# A minibinder against a Bacillus spore germination protein

A phenylalanine on an exposed strand marks this site on a Bacillus spore germination protein, offering its backbone for strand pairing and its ring for packing. The starting design, a 67-residue minibinder, lays its third strand alongside that backbone and a helix over the ring. All structures and binding effects described here are computed, not measured.

Target sequence: MLEDGRAKIDGIALFKKGKYINHINLEQSYLLRLLDSPIKHGSYETKVEDDNKEGRIFLRSLDSKSKYKIKNEKNPVINIKLSLKIQVKKVPKWIDLSKKADVQKTEKLLEAHFNKQIEQLISIFQEYEVDPIGLGERLKAKSKNWNYQHYLSFYPQMNISVDTNVDIIQTGLDE

Starting design: FLGPPMIFPLTLGRKKYNLYVRGSYEDSFVYLEEAADSDPDAEVDEEELFEKLFEVIERYREIKAAQ

Modelled complex:
């Protein structure tokens, strides 16, 4: 947001045809980088809820891998499989990472969180009709008769889903 | 698939950035990373920053068009 000269740019600015469209915040930028994986991942903080309990988790990504499964080149359906290895830096009081059950529960909470947030982010890209994760290039690589204008016609409605696997890495030096 | 980003250093007074620019000629994005030698307390004029982002995007698009 730059209209009043007050908005602080953090994260990523999005441009289409050289024109500024909008920017995404630091949390959204982290999610985009997880999908793209060429740049080191930083710290990530987010809210988690379980029943009536809520709190914030602070984590660092140690490794991320993404695989794009594309089905039906005529009416593409894309499933993005994201595998994350993370180090948890802080958890709410109601999570005890010394207990295996709490670790597994936290992994499931984070998996659901990332699925939802990344799918929402991709929907925003589809609404803006921008393609920062390069889905068009991936489809082009598999296409015999690539037509970019045809791709633009179906990209906003393309079915894209995310399946995240989270592996919490614990060391003797950190929680 | 998008390849490595192009990196553009940017200095605005005592504030310094590394701008990582990626994407296609049609769809580009800029990641702003404050440089290690930047003054963390320096303020930045957002209009000037935005003008520089447009310049960087246009330069990037010229490079992409020549490829």
């Amino acid at each position: 947001m730059l209209e009043d000269g007050r908005a602080k740019i953090d994260g990523i600015a999005l441009f289409k045809k050289g024109k500024y469209i909008n920017h995404i915040n630091l949390e959204q930028s982290y999610l985009l980088r997880l999908l793209d994986s060429p740049i080191k991942h930083g710290s990530y903080e987010t809210k988690v809820e379980d029943d009536n309990k809520e709190g914030r988790i602070f984590l660092r990504s140690l490794d991320s891998k993404s695989k794009y499964k594309i089905k039906n080149e005529k009416n593409p359906v894309i499933n993005i499989k994201l595998s994350l290895k993370i180090q948890v830096k802080k958890v709410p009081k109601w999570i005890d990472l010394s207990k295996k059950a709490d670790v597994q529960k936290t992994e499931k909470l984070l998996e659901a969180h990332f699925n939802k947030q990344i799918e929402q982010l991709i929907s925003i890209f589809q609404e803006y009709e921008v393609d920062p994760i390069g889905l068009g290039e991936r489809l082009k690589a598999k296409s015999k008769n690539w037509n970019y204008q045809h791709y633009l016609s179906f990209y906003p409605q393309m079915n894209i889903s995310v399946d995240t696997n989270v592996d919490i890495i614990q060391t003797g030096l950190d929680e | 698939f998008l390849g490595p980003p192009m990196i553009f250093p940017l200095t605005l007074g005592r504030k310094k950035y590394n701008l990582y620019v990626r994407g296609s000629y049609e769809d580009s994005f800029v990641y702003l990373e404050e440089a290690a030698d930047s003054d963390p307390d320096a303020e930045v004029d957002e209009e000037e920053l935005f003008e520089k982002l447009f310049e960087v995007i246009e330069r990037y698009r010229e490079i992409k068009a020549a490829q």

Each variant changes the best design so far, initially the starting design, and is compared with it. All replacements are in the binder.

## The borders of the paired strand

Q: What follows from changing leucine 32 to tyrosine in the third strand and glutamate 46 to tryptophan in the helix?

A: Predicted affinity is about the same, and neither replacement is kept. Leu32 packs against target Ile9 and pairs with the backbone of target Gly11, while Glu46 only grazes the target loop from Arg6 to Ile9. The variant cannot be placed reliably, so what the larger rings touch is unknown.

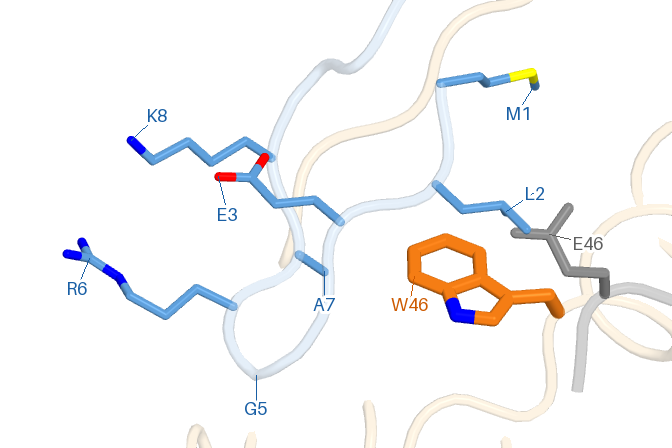
Glutamate 46 to tryptophan near target Arg6, Ala7 and Lys8, with the old side chain gray, the new one orange and target residues blue. Here and below, any dashes link polar atoms that lie close in one sampled model; some don't hold up in repeat predictions, and the text doesn't count them.

Q: How does arginine 22 to leucine, in the second strand, fare?

A: This variant is expected to be a weaker binder. Arg22 forms a salt bridge with target Asp36, which uncharged leucine cannot do. That loss is a plausible cause, although the new pose is uncertain.

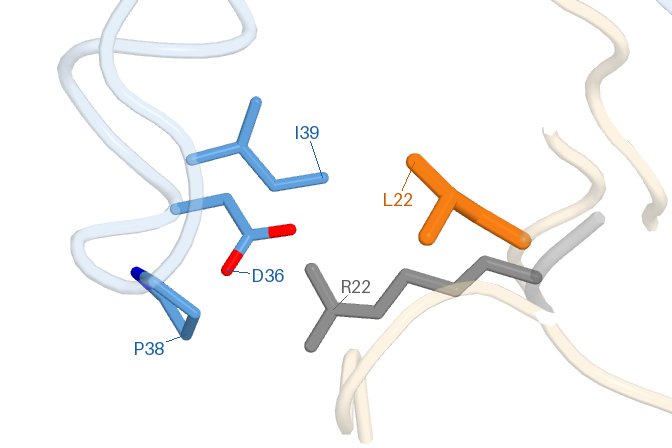
Arginine 22 to leucine beside target Asp36, Pro38 and Ile39.

Q: What about arginine 61 to aspartate, late in the helix?

A: The replacement is predicted to be harmful. Arg61 rests against target Lys17 and Gly18. Aspartate might seem a good partner for lysine, but it may be too short to preserve that packing; no dependable pose settles the matter.

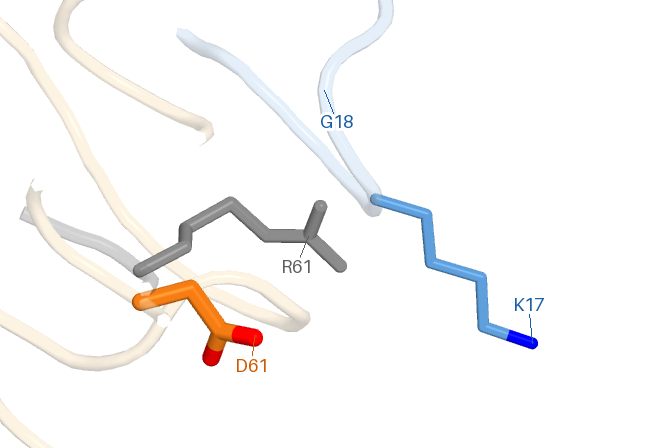
Arginine 61 to aspartate beside target Lys17 and Gly18.

Q: What happens with leucine 2 to glycine in the opening loop, plus glutamate 46 to valine?

A: Predicted affinity is lower. Leu2 lies against target Ile133 and Gly134, and glycine has no side chain to offer there. With the pose unresolved and the lightly engaged Glu46 also changed, neither replacement can take the blame alone.

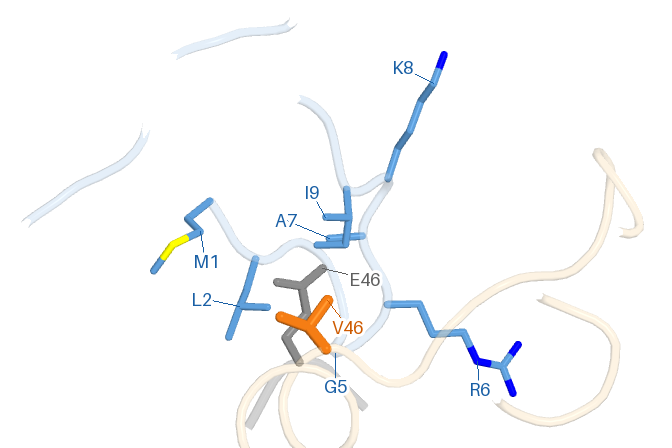
Glutamate 46 to valine near target Arg6, Ala7, Lys8 and Ile9.

Q: What is the effect of phenylalanine 29 to asparagine in the third strand, with glutamate 46 to histidine?

A: The modelled interface deteriorates. Phe29 covers a hydrophobic patch formed by target Ile12, Leu14, Leu32 and Pro132, which small, polar asparagine probably suits poorly. The variant has no reliable placement, however, and His46 may contribute.

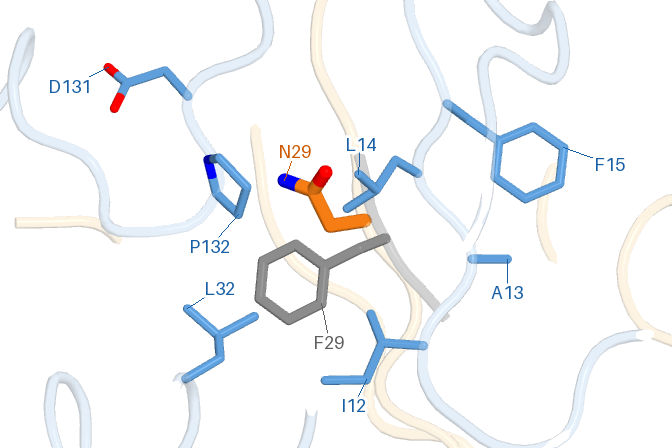
Phenylalanine 29 to asparagine among target Ile12, Leu14, Leu32 and Pro132.

## The charged flank and nearby loops

Q: How do leucine 2 to tyrosine, arginine 22 to histidine and, in the third strand, aspartate 27 to threonine combine?

A: Together they are predicted to be harmless but no help, and are not kept. Salt bridges from Arg22 to target Asp36 and from Asp27 to target Lys16 disappear. Meanwhile, Tyr2 packs against target Pro132 and Gly134 and hydrogen-bonds to the backbone of target Asp131, and binder Phe1 gains a backbone bond with target Ile133. These gains may offset the losses.

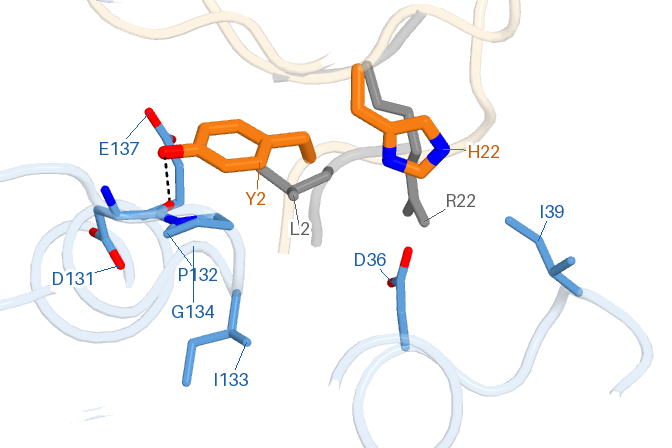
Leucine 2 to tyrosine and arginine 22 to histidine near target Asp36, Asp131, Pro132 and Gly134.

Q: What does tyrosine 31 to glutamate do in the third strand?

A: Predicted affinity is far higher, and this becomes the best design so far. Tyr31 packs against target Ile12 and hydrogen-bonds to target Arg33. Glu31 keeps that packing while lying against Arg33 and forming a salt bridge with it, so matching the charge likely explains the gain. Binder Asp27 also adds packing against target Lys16 and a hydrogen bond to the backbone of target Asp131.

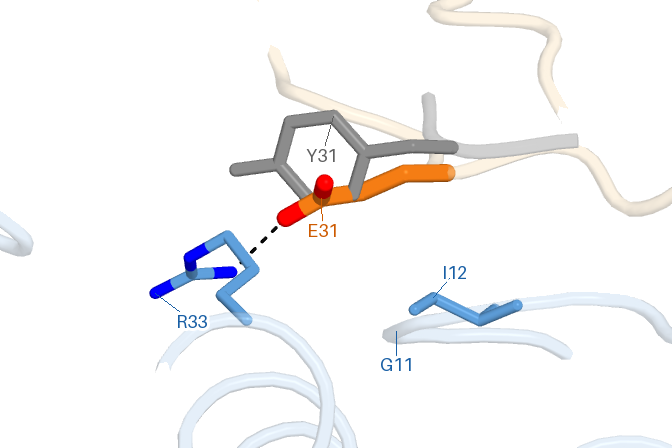
Tyrosine 31 to glutamate beside target Gly11, Ile12 and Arg33.

Q: With Glu31 in place, what comes of phenylalanine 1 to glutamate, leucine 2 to valine and glutamate 46 to phenylalanine?

A: The result is expected to be a much weaker binder. Beforehand, Phe1 leans on target Glu137 and Arg138, Leu2 meets target Ile133, and Glu46 makes little contact. Disturbing the opening loop's packing could be costly, but the new pose is uncertain and the effects cannot be separated.

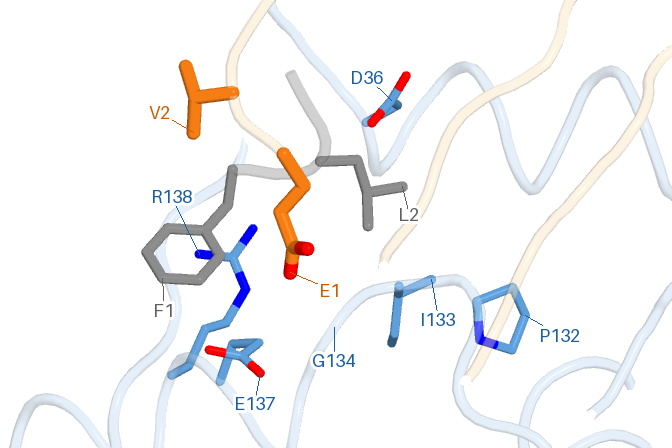
Phenylalanine 1 to glutamate and leucine 2 to valine, overlaid on the earlier design's pose near target Ile133, Glu137 and Arg138.

Q: What about glutamate 26 to glutamine, just before the third strand, and valine 30 to serine within it?

A: The modelled interface deteriorates sharply. Glu26 packs against target Lys17 and bonds to its backbone; Val30 pairs with target Ala13 and touches the ring of target Phe15. Serine is less hydrophobic and favors strands less, while glutamine removes a charge near lysine. Either could matter, and no trustworthy pose distinguishes them.

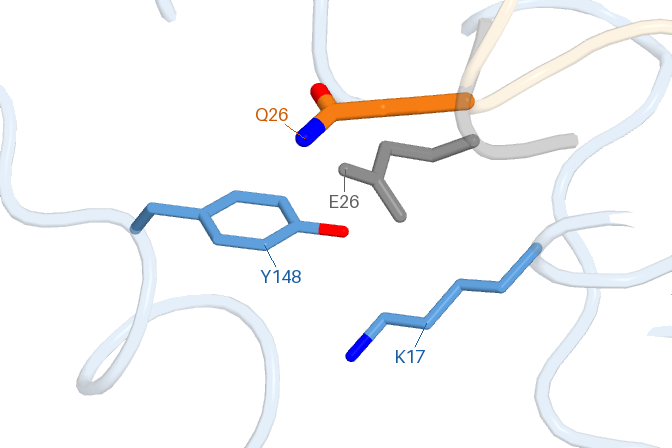
Glutamate 26 to glutamine, overlaid on the earlier design's pose near target Lys17 and Tyr148.

## Along the target's exposed strand

Q: How does the design respond to serine 28 to threonine in the third strand, with phenylalanine 50 to isoleucine and isoleucine 57 to valine in the helix?

A: The combination is predicted to be helpful, and all three replacements are carried forward. Thr28 keeps the backbone bond to target Phe15, Val57 still packs against that residue, and Ile50 still meets target Ile9 and Tyr20. Binder Leu53 gains contact with target Phe15 and binder Glu46 with target Ile9, though binder Asp27 loses some contacts. Smaller side chains may let the helix settle closer, but no single replacement can be credited.

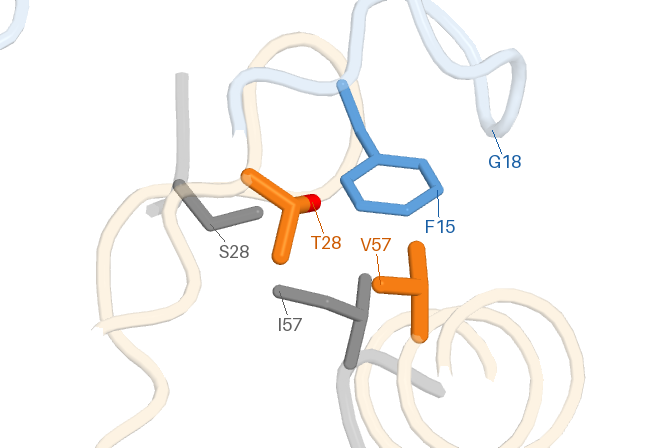
Serine 28 to threonine and isoleucine 57 to valine near target Phe15 and Gly18.

Q: What results from phenylalanine 1 to arginine and tyrosine 25 to glutamate, both in loops, plus valine 30 to isoleucine?

A: Predicted affinity hardly moves, so the variant is set aside. Arg1 forms a salt bridge with target Asp36 but sits near the like charge of target Arg138, where Phe1 packs. Glu25 meets target Tyr148, and Ile30 preserves valine's contacts. Binder Arg61 leaves target Lys17 and Gly18, so gains and losses may cancel.

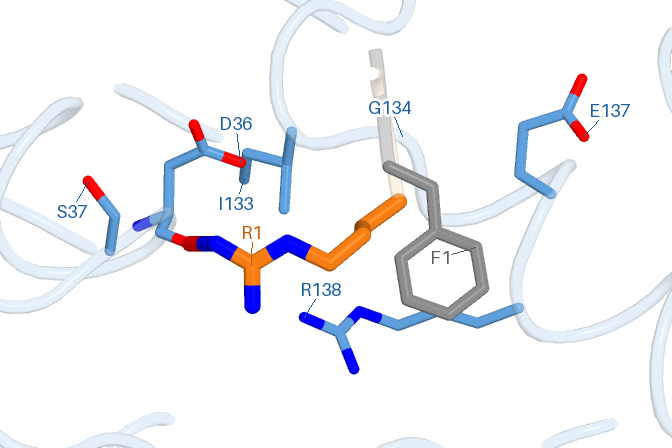
Phenylalanine 1 to arginine near target Asp36, Glu137 and Arg138.

Q: What does threonine 28 to valine do alone?

A: It is predicted to be harmless, with no gain, and Thr28 stays. Both residues make the same backbone hydrogen bond with target Phe15. Their shapes are similar, which suggests that threonine's hydroxyl is dispensable here.

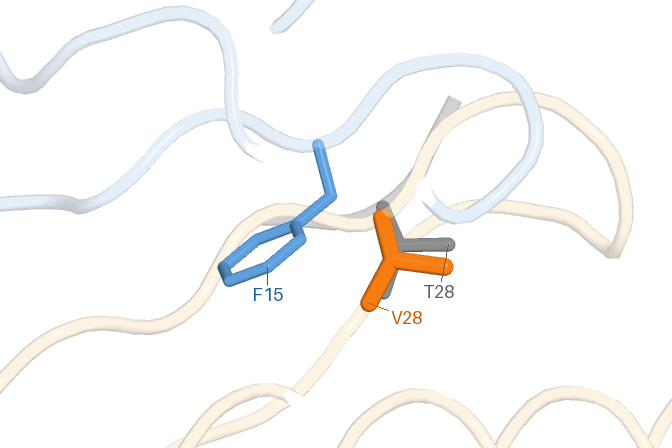
Threonine 28 to valine beside target Phe15.

Q: How does leucine 32 to histidine fare?

A: A weaker binder is expected. His32 still touches target Ile9, bonds to its backbone and reaches target Asp10, but leucine's backbone pairing with target Gly11 is gone. Binder Glu46 also loses its packing against target Ile9. The new contacts apparently do not repay these losses.

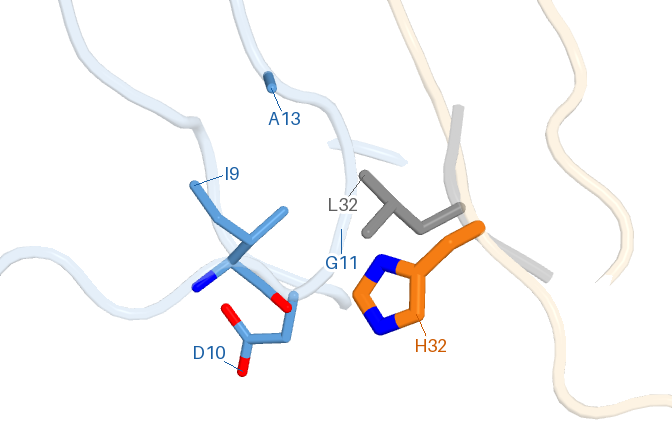
Leucine 32 to histidine beside target Ile9, Asp10 and Gly11.

Q: What follows from arginine 22 to asparagine, glutamate 31 to leucine and leucine 32 to isoleucine?

A: Predicted affinity is lower. Position 22 has no stable target contact in either design, and Ile32 retains the pairing with target Gly11. Leu31 still packs against target Ile12 but gives up the salt bridge to target Arg33. That is the likeliest cause, though this variant does not isolate it.

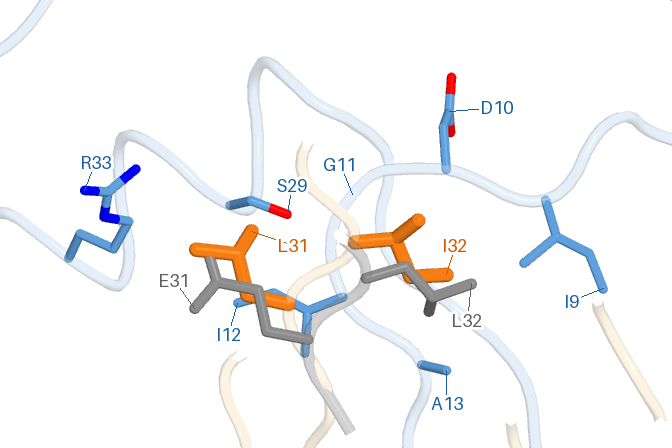
Leucine 32 to isoleucine and glutamate 31 to leucine near target Ile9, Gly11, Ile12 and Arg33.

## The face of the binder helix

Q: What happens with phenylalanine 1 to lysine and, in the helix, phenylalanine 54 to glutamate?

A: The modelled interface improves, and both replacements join the best design so far. Where Phe54 only brushes target Phe15 and Gly18, Glu54 packs against target Phe15, Lys19 and Tyr20 and hydrogen-bonds to the Tyr20 backbone. Lys1 trades packing against target Arg138 for glancing contacts. Binder Ser24 gains a hydrogen bond to target Glu137, while binder Tyr25 bonds to target Trp146 and rests against target Tyr148. Glutamate plausibly suits this partly polar edge, but the credit belongs to the pair.

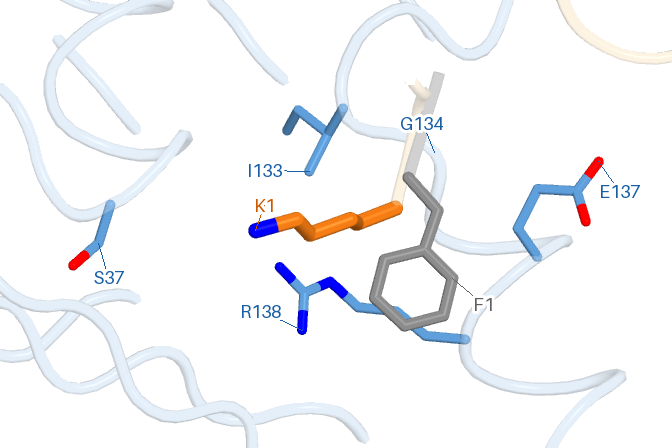
Phenylalanine 1 to lysine near target Ile133, Gly134, Glu137 and Arg138.

Q: What is the effect of leucine 49 to isoleucine in the helix?

A: The modelled interface holds steady, and Leu49 is retained. Either side chain packs against target Ile9, suggesting some tolerance for shape at this hydrophobic contact.

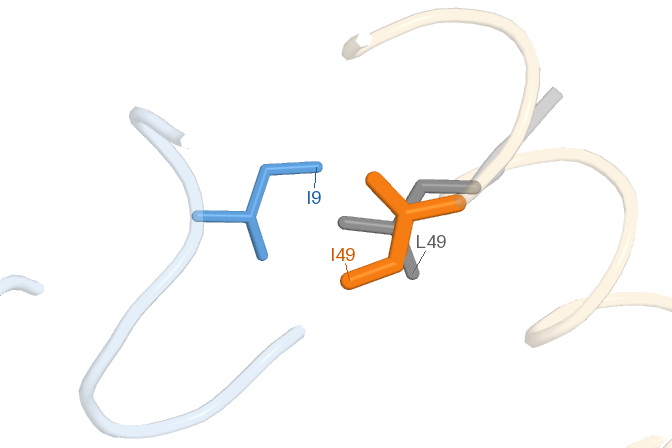
Leucine 49 to isoleucine beside target Ile9.

Q: What about leucine 53 to isoleucine, one turn along?

A: This replacement is predicted to be very harmful. Ile53 still packs against target Phe15, yet binder Ser24 and Tyr25 lose their contacts with target Glu137, Trp146 and Tyr148. Branching nearer the backbone may shift how the binder sits, but the local contacts do not explain so large an effect.

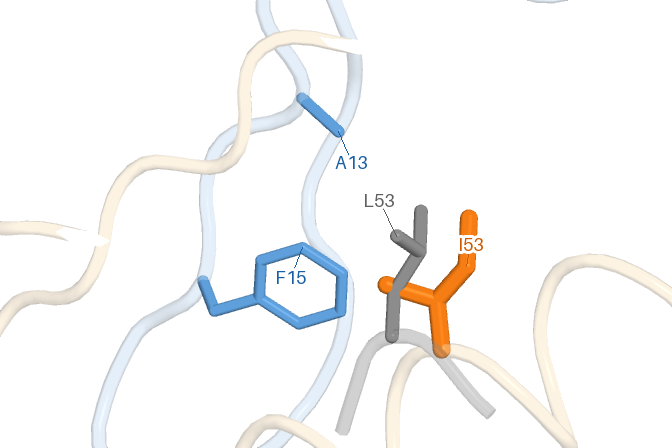
Leucine 53 to isoleucine beside target Ala13 and Phe15.

Q: What does glutamate 46 to leucine do on its own?

A: The variant is expected to be a weaker binder and is not kept. In the best design so far, Glu46 hydrogen-bonds to the backbone of target Ile9, whereas Leu46 only packs against that residue. The same Ser24 and Tyr25 contacts also vanish, so both local and distant losses may contribute.

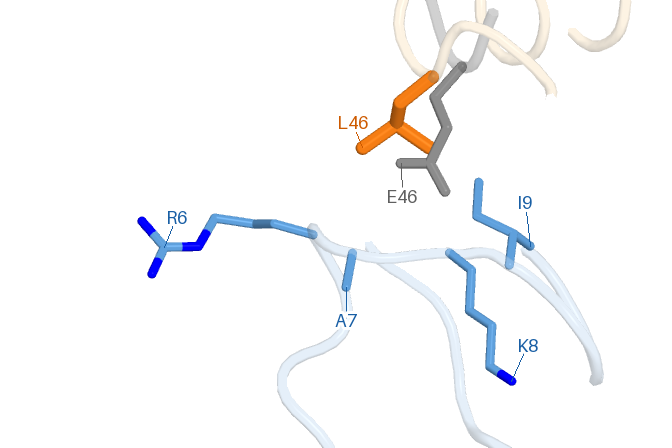
Glutamate 46 to leucine near target Arg6, Ala7, Lys8 and Ile9.

## The whole interface

The best design overall carries phenylalanine 1 to lysine, serine 28 to threonine, tyrosine 31 to glutamate, phenylalanine 50 to isoleucine, phenylalanine 54 to glutamate and isoleucine 57 to valine. Its predicted affinity is far higher than the starting design's, and its interface is modelled with confidence.

Final design: KLGPPMIFPLTLGRKKYNLYVRGSYEDTFVELEEAADSDPDAEVDEEELIEKLEEVVERYREIKAAQ

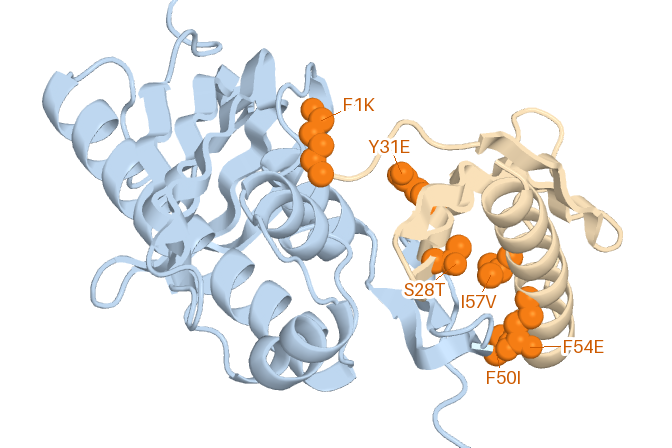
The final complex, with the target pale blue, the binder pale orange and side chains that differ from the start as orange spheres.

The predictions favor a binder whose backbone at positions 26, 28, 30 and 32 pairs with target Lys17, Phe15, Ala13 and Gly11. The clearest side-chain preference is glutamate at 31, opposite target Arg33. Hydrophobic residues appear to suit binder positions 29, 30 and 32, flanked by salt bridges from Arg22 to target Asp36 and from Asp27 to target Lys16.

On the helix, they favor leucine at 53 over target Phe15, aliphatic side chains at 49, 50 and 57, glutamates at 46 and 54 that reach the target backbone, and a long arginine at 61. Support for the choices at 29, 30, 50, 54 and 57 comes only from combined replacements. The predictions disfavor leucine at 22 or 46, histidine at 32, aspartate at 61 and especially isoleucine at 53, along with combinations that shrink Leu2, remove the charge at 31 or put small polar residues at 29 or 30.